The target is a pyridoxamine 5'-phosphate oxidase putative domain-containing protein from Vibrio.

Target sequence: MNKNIDKSLIKFLNKNKILTLCVSSGEELWAASCIFSFNEIDVSAIISTSHKTRHASMMTENNIVAGTIGSKLSLLKSMGIQYRGVINLLEGERYTVAKGSYLKKYPYLKNKVSDIWKISFDEIKLVSMTMGRHHRIEWLRDNHTRIN

Starting nanobody, numbered sequentially along the chain: QVQLVESGGGLVQAGGSLRLACIASGRTISDYPMAWFRQAPGKEREFVAAIVWRLGDTYYGESVKGRFTISRDNAKNTVYLQMNRLKPEDTAVYFCAAADRGYGPIRAPNRYDFWGQGTQVTVSS

The two are predicted to dock like this:
Amino acid sequence: MNKNIDKSLIKFLNKNKILTLCVSSGEELWAASCIFSFNEIDVSAIISTSHKTRHASMMTENNIVAGTIGSKLSLLKSMGIQYRGVINLLEGERYTVAKGSYLKKYPYLKNKVSDIWKISFDEIKLVSMTMGRHHRIEWLRDNHTRIN
Amino acid sequence: QVQLVESGGGLVQAGGSLRLACIASGRTISDYPMAWFRQAPGKEREFVAAIVWRLGDTYYGESVKGRFTISRDNAKNTVYLQMNRLKPEDTAVYFCAAADRGYGPIRAPNRYDFWGQGTQVTVSS
Repeated sequence: MNKNIDKSLIKFLNKNKILTLCVSSGEELWAASCIFSFNEIDVSAIISTSHKTRHASMMTENNIVAGTIGSKLSLLKSMGIQYRGVINLLEGERYTVAKGSYLKKYPYLKNKVSDIWKISFDEIKLVSMTMGRHHRIEWLRDNHTRIN
Repeated sequence: QVQLVESGGGLVQAGGSLRLACIASGRTISDYPMAWFRQAPGKEREFVAAIVWRLGDTYYGESVKGRFTISRDNAKNTVYLQMNRLKPEDTAVYFCAAADRGYGPIRAPNRYDFWGQGTQVTVSS
């Protein structure tokens, strides 16, 4: 079921604070690092970034995004998420609710919050390597939410 | 559900002006990217303009840039398209659209989930 997300994936998402956000517009690609909070109920990430940034301009024109979360390089262990989804600027009541949850996780950012965006994940792949062994945990959203 | 109703279409001479309005009901338009598209008979639907945030970030199709202006009045839950220096090539049915969960570029019709019925604009030479 698309809404049954693996508990270890949820723990990894809740533990991490920074995602790499990759955006595109036409033939152009760009990437930025953003502080995020994960919402397990709707499987989304909330980020705060100004609509005036280069990546914000590009993702407004094309809201399909991809990126990574977490990457630890050690001799014996690494873990990381690769994700794809759609991003939307939140306004009105949606903004207020999302800002509240974001600041619950990051209260010290109260005076640093700018625009609030939501990444609705469509695909998440957790790849881990421990002692040379590779593990994958995948999650896919229900197809009816992918309009088109 | 969002319901969109366009108005303000009609017949106008080349060089003239016309203002379209799109009244939304059911939801607050400031929560959605809003756009105007147009479609002439036998042609594909063409992006005209979009407005996406309360700060008024706007996007225009190349054929209308500098002549058309998209705006909104949040108190009236209404989006406007001011069309100046109209040309016969602007003749089309104009549609208002709202995006909620659609995928892809702001200029693509597939981005938009809700559509009005359209209003006819005819520009005579």

All structures and outcomes here come from computational prediction, and none from a binding experiment.

## Round 1: Y59L + I106K

Y59L + I106K is predicted to weaken binding relative to the starting design, our first reference. The binder's Y59, in CDR2, rests against T60 and E61 of a target helix, while I106, in CDR3, touches E61 and shares a backbone hydrogen bond with it. The variant cannot be placed reliably, and either edit could be responsible.

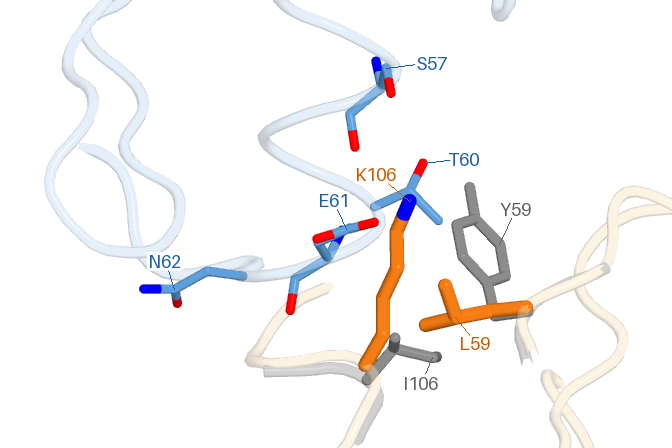
Y59L + I106K overlaid on the earlier pose near target S57, T60, E61 and N62, with old side chains gray, new ones orange and target residues blue. Here and below, any dashes link polar atoms that lie close in one sampled model; the text goes by what most predictions agree on, which may be fewer bonds.

## Round 2: G104D

G104D scores far below the reference. The backbone of G104, in CDR3, hydrogen-bonds to N63 in a target loop. Aspartate adds bulk and charge where there was no side chain, which may prevent that close approach; no dependable pose emerges.

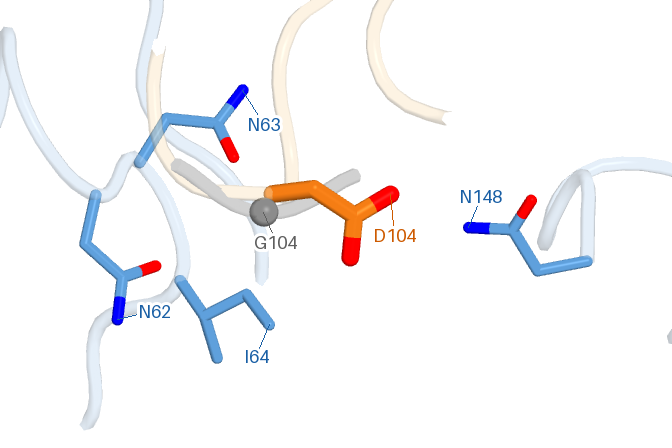
G104D overlaid on the earlier pose beside target N62, N63 and I64.

## Round 3: L55I + Y59E

With L55I + Y59E, predicted binding is sharply reduced. In CDR2, isoleucine reshapes the side chain that meets the target's H51, while glutamate brings negative charge toward the target's E61. Repulsion is plausible, but the pose is uncertain and the edits are not separated.

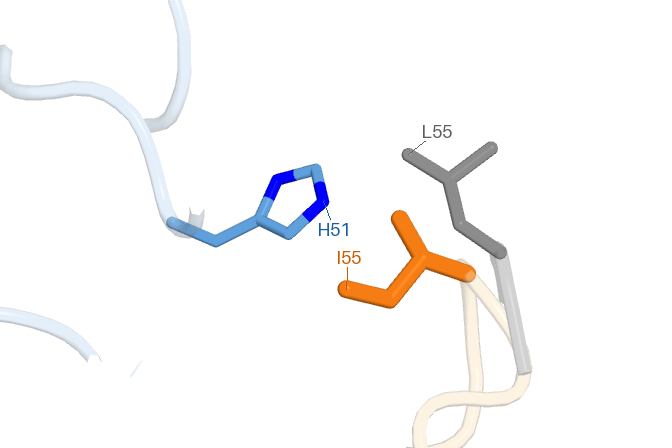
L55I overlaid on the earlier pose beside target H51.

## Round 4: Y59I + R101Y

Y59I + R101Y leaves predicted binding essentially unchanged, and the reference stays. Isoleucine keeps the contact with the target's E61 but loses T60, suggesting that an aromatic ring is not essential here. Position 101, in CDR3, has no consistent partner as either arginine or tyrosine.

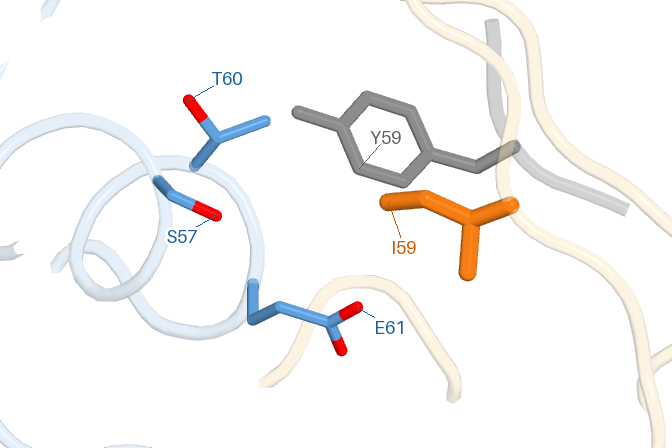
Y59I beside target S57, T60 and E61.

## Round 5: G104A

G104A is predicted to impair binding severely. The backbone hydrogen bond to the target's N63 gives way to an unresolved pose. Since even a methyl group is costly, the position probably needs glycine's small size or backbone freedom, whatever the charge.

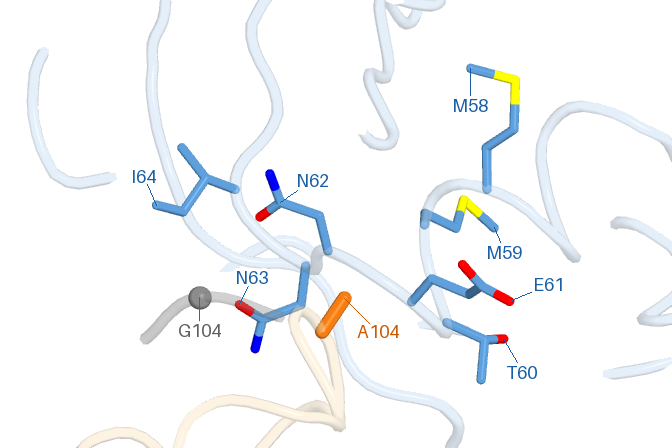
G104A overlaid on the earlier pose near target residues M58 through I64.

## Round 6: R111N

R111N scores far below the reference. This CDR3 arginine lies against the target's N63, and the shorter, neutral asparagine yields no trustworthy placement. Lost reach or lost charge could account for the drop.

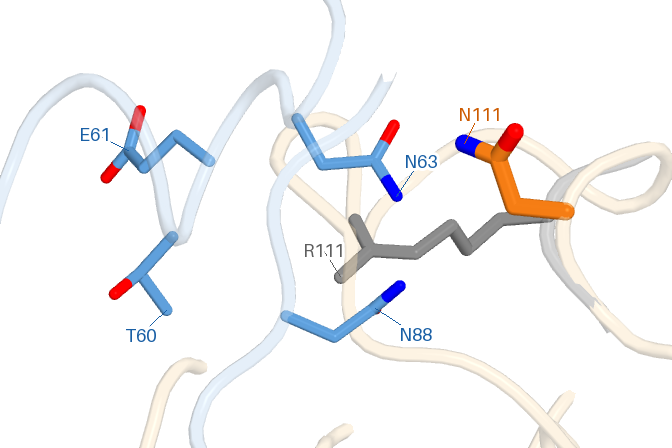
R111N overlaid on the earlier pose near target T60, E61, N63 and N88.

## Round 7: D31G + G102K

D31G + G102K is predicted to strengthen binding and becomes the reference. In CDR1, D31 skirts target residues E91 through R94, whereas glycine grazes only E91; removing an acid from this partly acidic stretch may help. In CDR3, K102 gives up the glycine's backbone hydrogen bond to N63 and finds no regular partner.

Other contacts shift too. The binder's R54 and L55 reach the target's L89, and L55 also meets T60. The binder's W53 leaves both of those residues, and its D100 loses a salt bridge to R94. Neither edit can be credited alone.

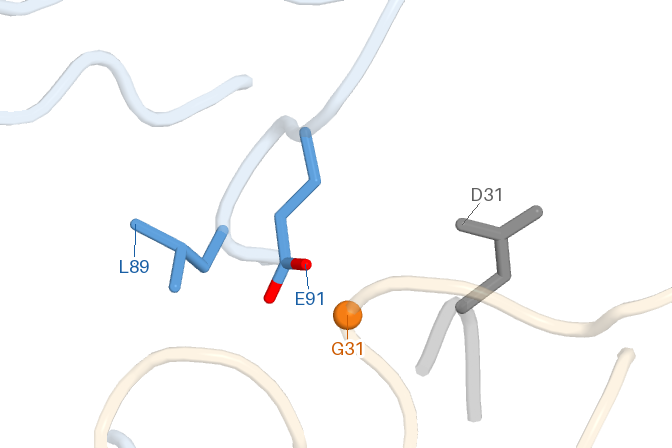
D31G near target L89 and E91, with the old binder overlaid on the new pose.

## Round 8: V52T

V52T is predicted to weaken binding greatly. V52, in CDR2, sits against the target's T60. Threonine is similar in shape but trades a methyl for a hydroxyl, so the contact likely prefers a nonpolar surface, though the variant's pose is too uncertain to confirm this.

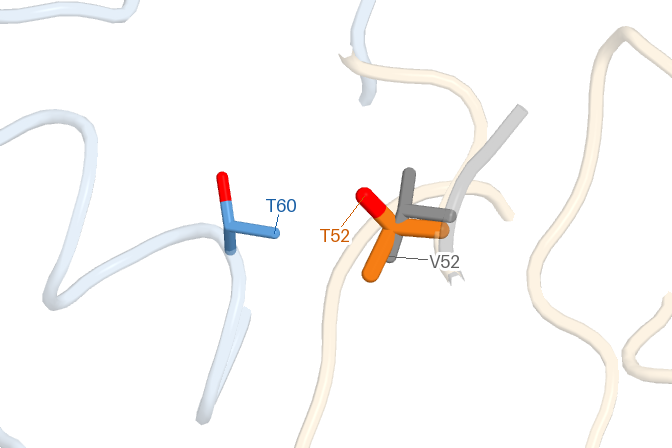
V52T overlaid on the earlier pose beside target T60.

## Round 9: G31P

With G31P, predicted binding is steeply reduced, and no clear pose remains. G31 only brushes the target's E91, which explains little. Proline restricts the backbone and removes its amide hydrogen, either of which might disturb CDR1.

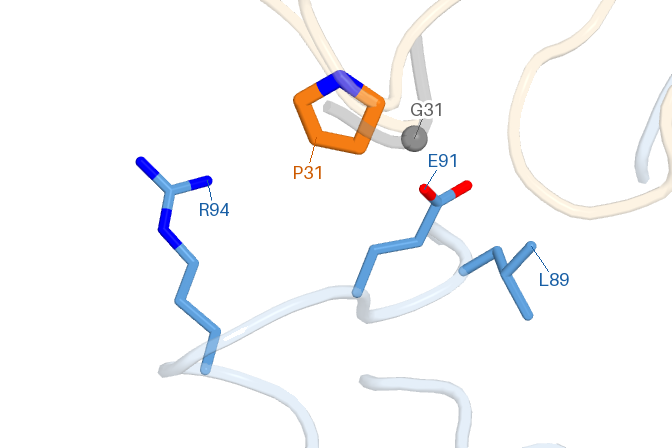
G31P overlaid on the earlier pose near target L89, E91 and R94.

## Round 10: D57K

D57K is predicted to improve binding greatly and is carried forward as the reference. The CDR2 aspartate hardly reaches the target's T60, whereas lysine lies along it and hydrogen-bonds to S57 in the same helix. The longer side chain appears to bridge a gap, and reversing the charge may also suit a helix that carries E61.

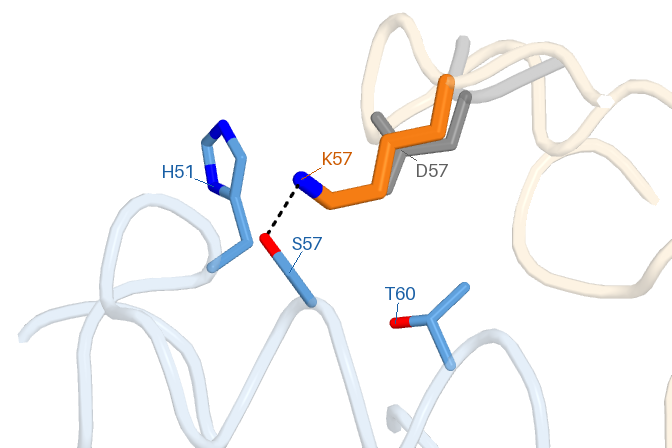
D57K beside target H51, S57 and T60.

## Round 11: R111Q

R111Q scores far below the new reference, with no reliable pose. The arginine now makes only glancing contact with the target's T60, E61 and N63, too little to explain the loss. Glutamine reaches farther than asparagine but is also neutral, so positive charge may matter.

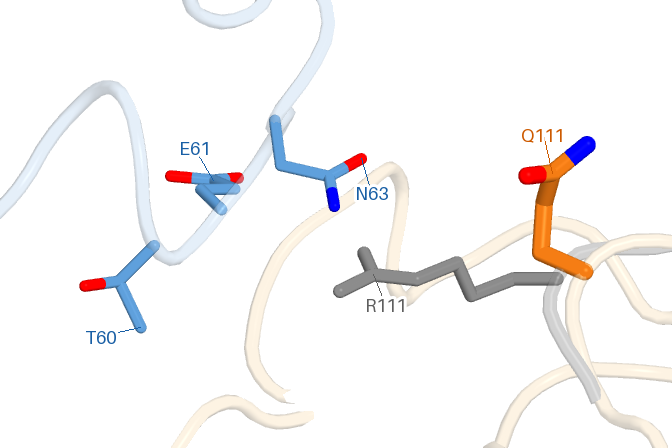
R111Q overlaid on the earlier pose near target T60, E61 and N63.

## Round 12: I106N

I106N is predicted to impair binding heavily, leaving the placement in doubt. Asparagine could in principle keep the backbone hydrogen bond to the target's E61. The likelier loss is the nonpolar side chain, which lies against E61 and may hold that bond in position.

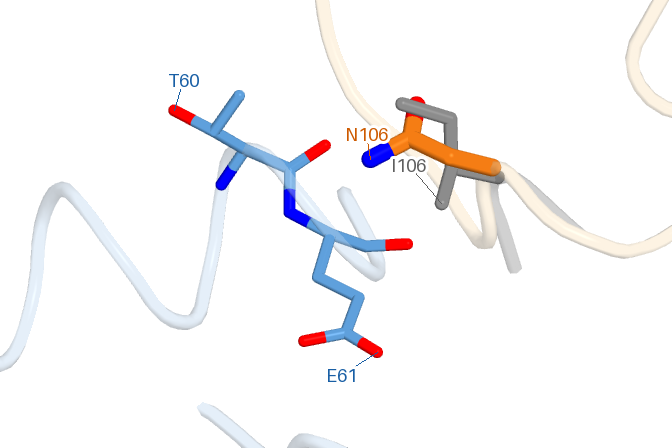
I106N overlaid on the earlier pose beside target T60 and E61.

## Round 13: S30Y

With S30Y, predicted binding is reduced. The CDR1 serine hydrogen-bonds to the target's E91, while tyrosine makes only a marginal contact. Its hydroxyl, at the far end of a ring, presumably cannot take the same position.

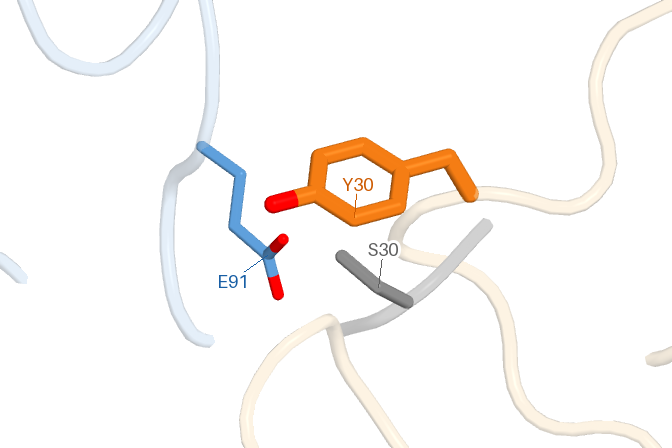
S30Y beside target E91.

## Round 14: G104T

G104T is predicted to weaken binding drastically. As with aspartate and alanine, the pose with its backbone hydrogen bond to the target's N63 is no longer reliably recovered. Charged, nonpolar and polar replacements fare alike, which points to a need for glycine itself.

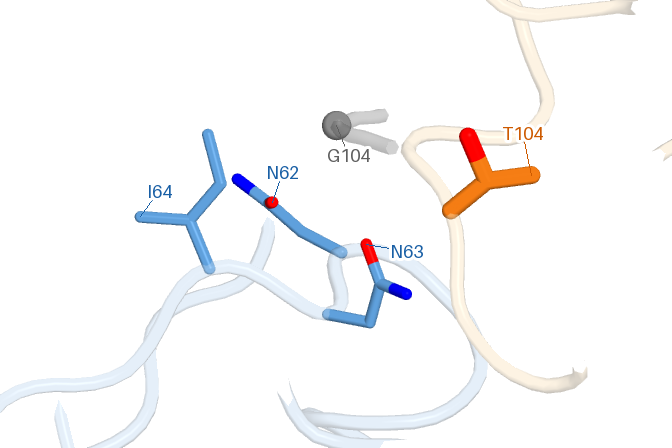
G104T overlaid on the earlier pose beside target N62, N63 and I64.

## Round 15: I106V

I106V scores about level with the reference and is not adopted. Valine retains both the backbone hydrogen bond and the close contact with the target's E61. Set against asparagine, this suggests that a branched, nonpolar side chain matters more than its exact length.

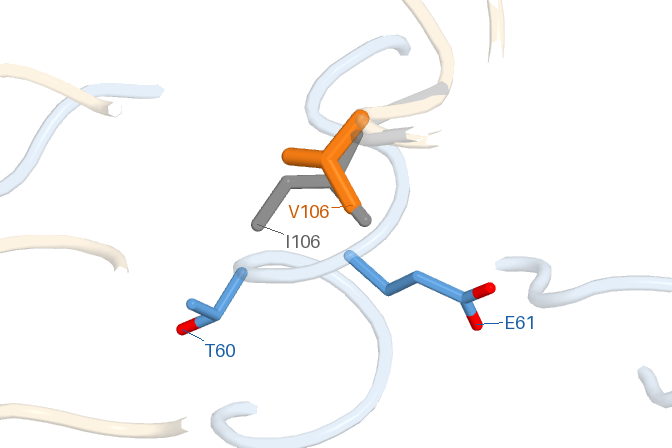
I106V beside target T60 and E61.

## Round 16: R111E

With R111E, predicted binding is greatly reduced and the pose is unsettled. An acid near the target's E61 could be repelled, but neutral replacements are also very costly. The shared cause may be the loss of arginine's charge, or of a role in shaping CDR3.

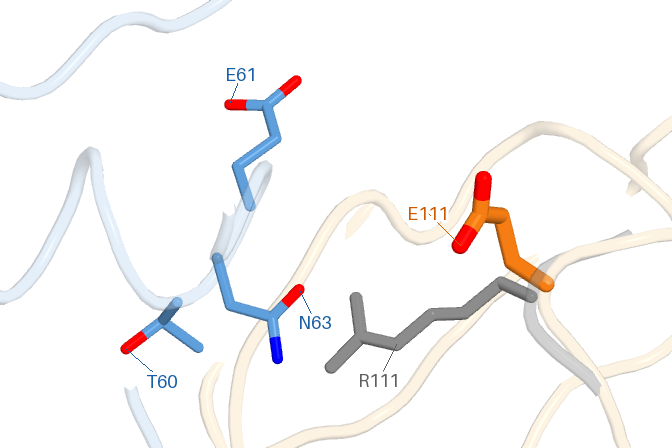
R111E overlaid on the earlier pose near target T60, E61 and N63.

## Round 17: Y59E

Y59E alone is predicted to impair binding markedly. Like tyrosine, glutamate touches the target's E61, but it brings like charges together, and the binder's R107 loses its salt bridge to E61. Repulsion would fit both the tolerance of neutral isoleucine in round 4 and the drop in round 3.

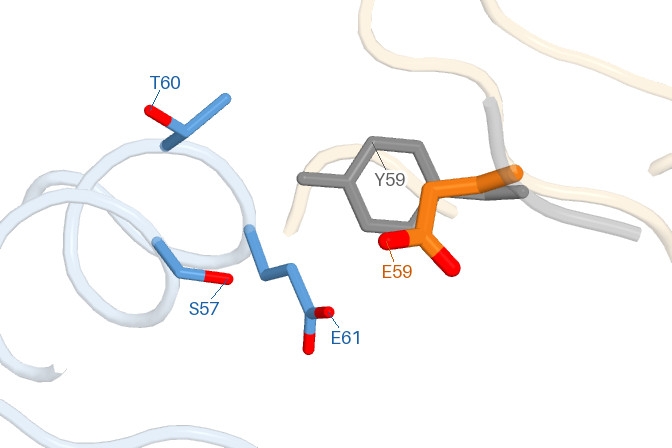
Y59E beside target S57, T60 and E61.

## Round 18: Y103G

Y103G is predicted to improve binding and becomes the reference. The CDR3 tyrosine leans on the target's strand residues I64 and V86, whereas glycine only skims these, N63 and R146. Elsewhere, the binder's Y32 gains a hydrogen bond to R94 and contact with N148, and its R54 forms a salt bridge with D115. Removing the ring may let the nanobody settle into a better overall fit.

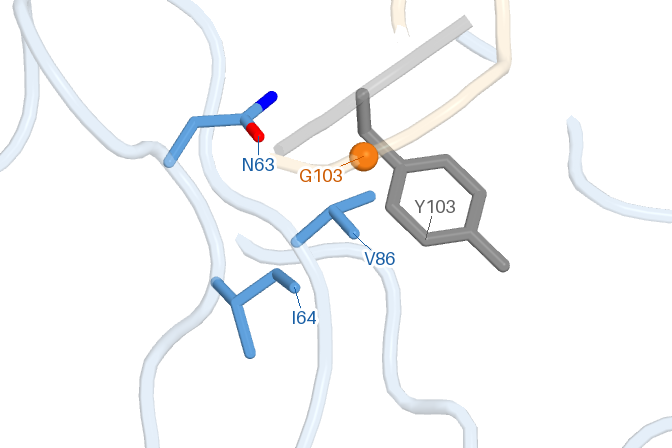
Y103G beside target N63, I64 and V86.

## What the predictions favor

The best design carries D31G + D57K + G102K + Y103G. It scores far above the start and has a confidently predicted interface.

Final sequence: QVQLVESGGGLVQAGGSLRLACIASGRTISGYPMAWFRQAPGKEREFVAAIVWRLGKTYYGESVKGRFTISRDNAKNTVYLQMNRLKPEDTAVYFCAAADRKGGPIRAPNRYDFWGQGTQVTVSS

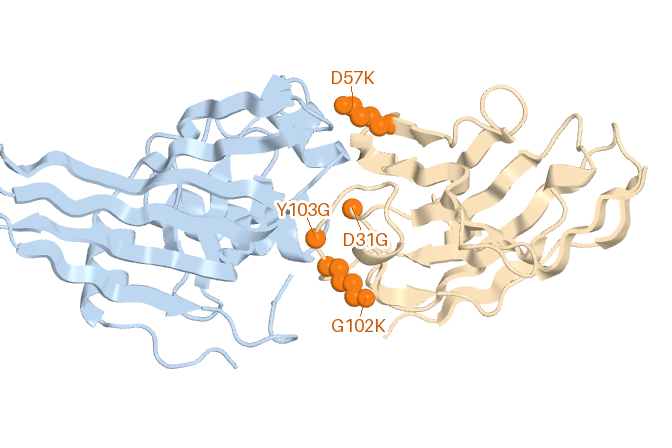
The final complex, with the target pale blue, the binder pale orange and side chains that differ from the start as orange spheres.

Around the target's S57 to N63, the predictions favor nonpolar side chains combined with backbone hydrogen bonds. The binder's V52 and L55 cover T60, with L55 also reaching H51 and L89, while lysine at 57 extends to S57. Against E61, position 59 suits tyrosine or perhaps isoleucine, and 106 suits isoleucine or valine. Near N63, glycine is favored at 104, arginine at 111, and glycine over tyrosine at 103.

At the target's E91, the binder's small S30 and the backbone of G31 supply hydrogen bonds. Its R54 pairs with D115, Y32 bonds to R94, and D100 and R101 bond to N148 and R146, although no isolated edit tests these latter contacts.

The predictions argue against an acid at binder position 57 or 59, polar replacements at 52 or 106, bulk at 30, proline at 31, any side chain at 104, and loss of the arginine at 111.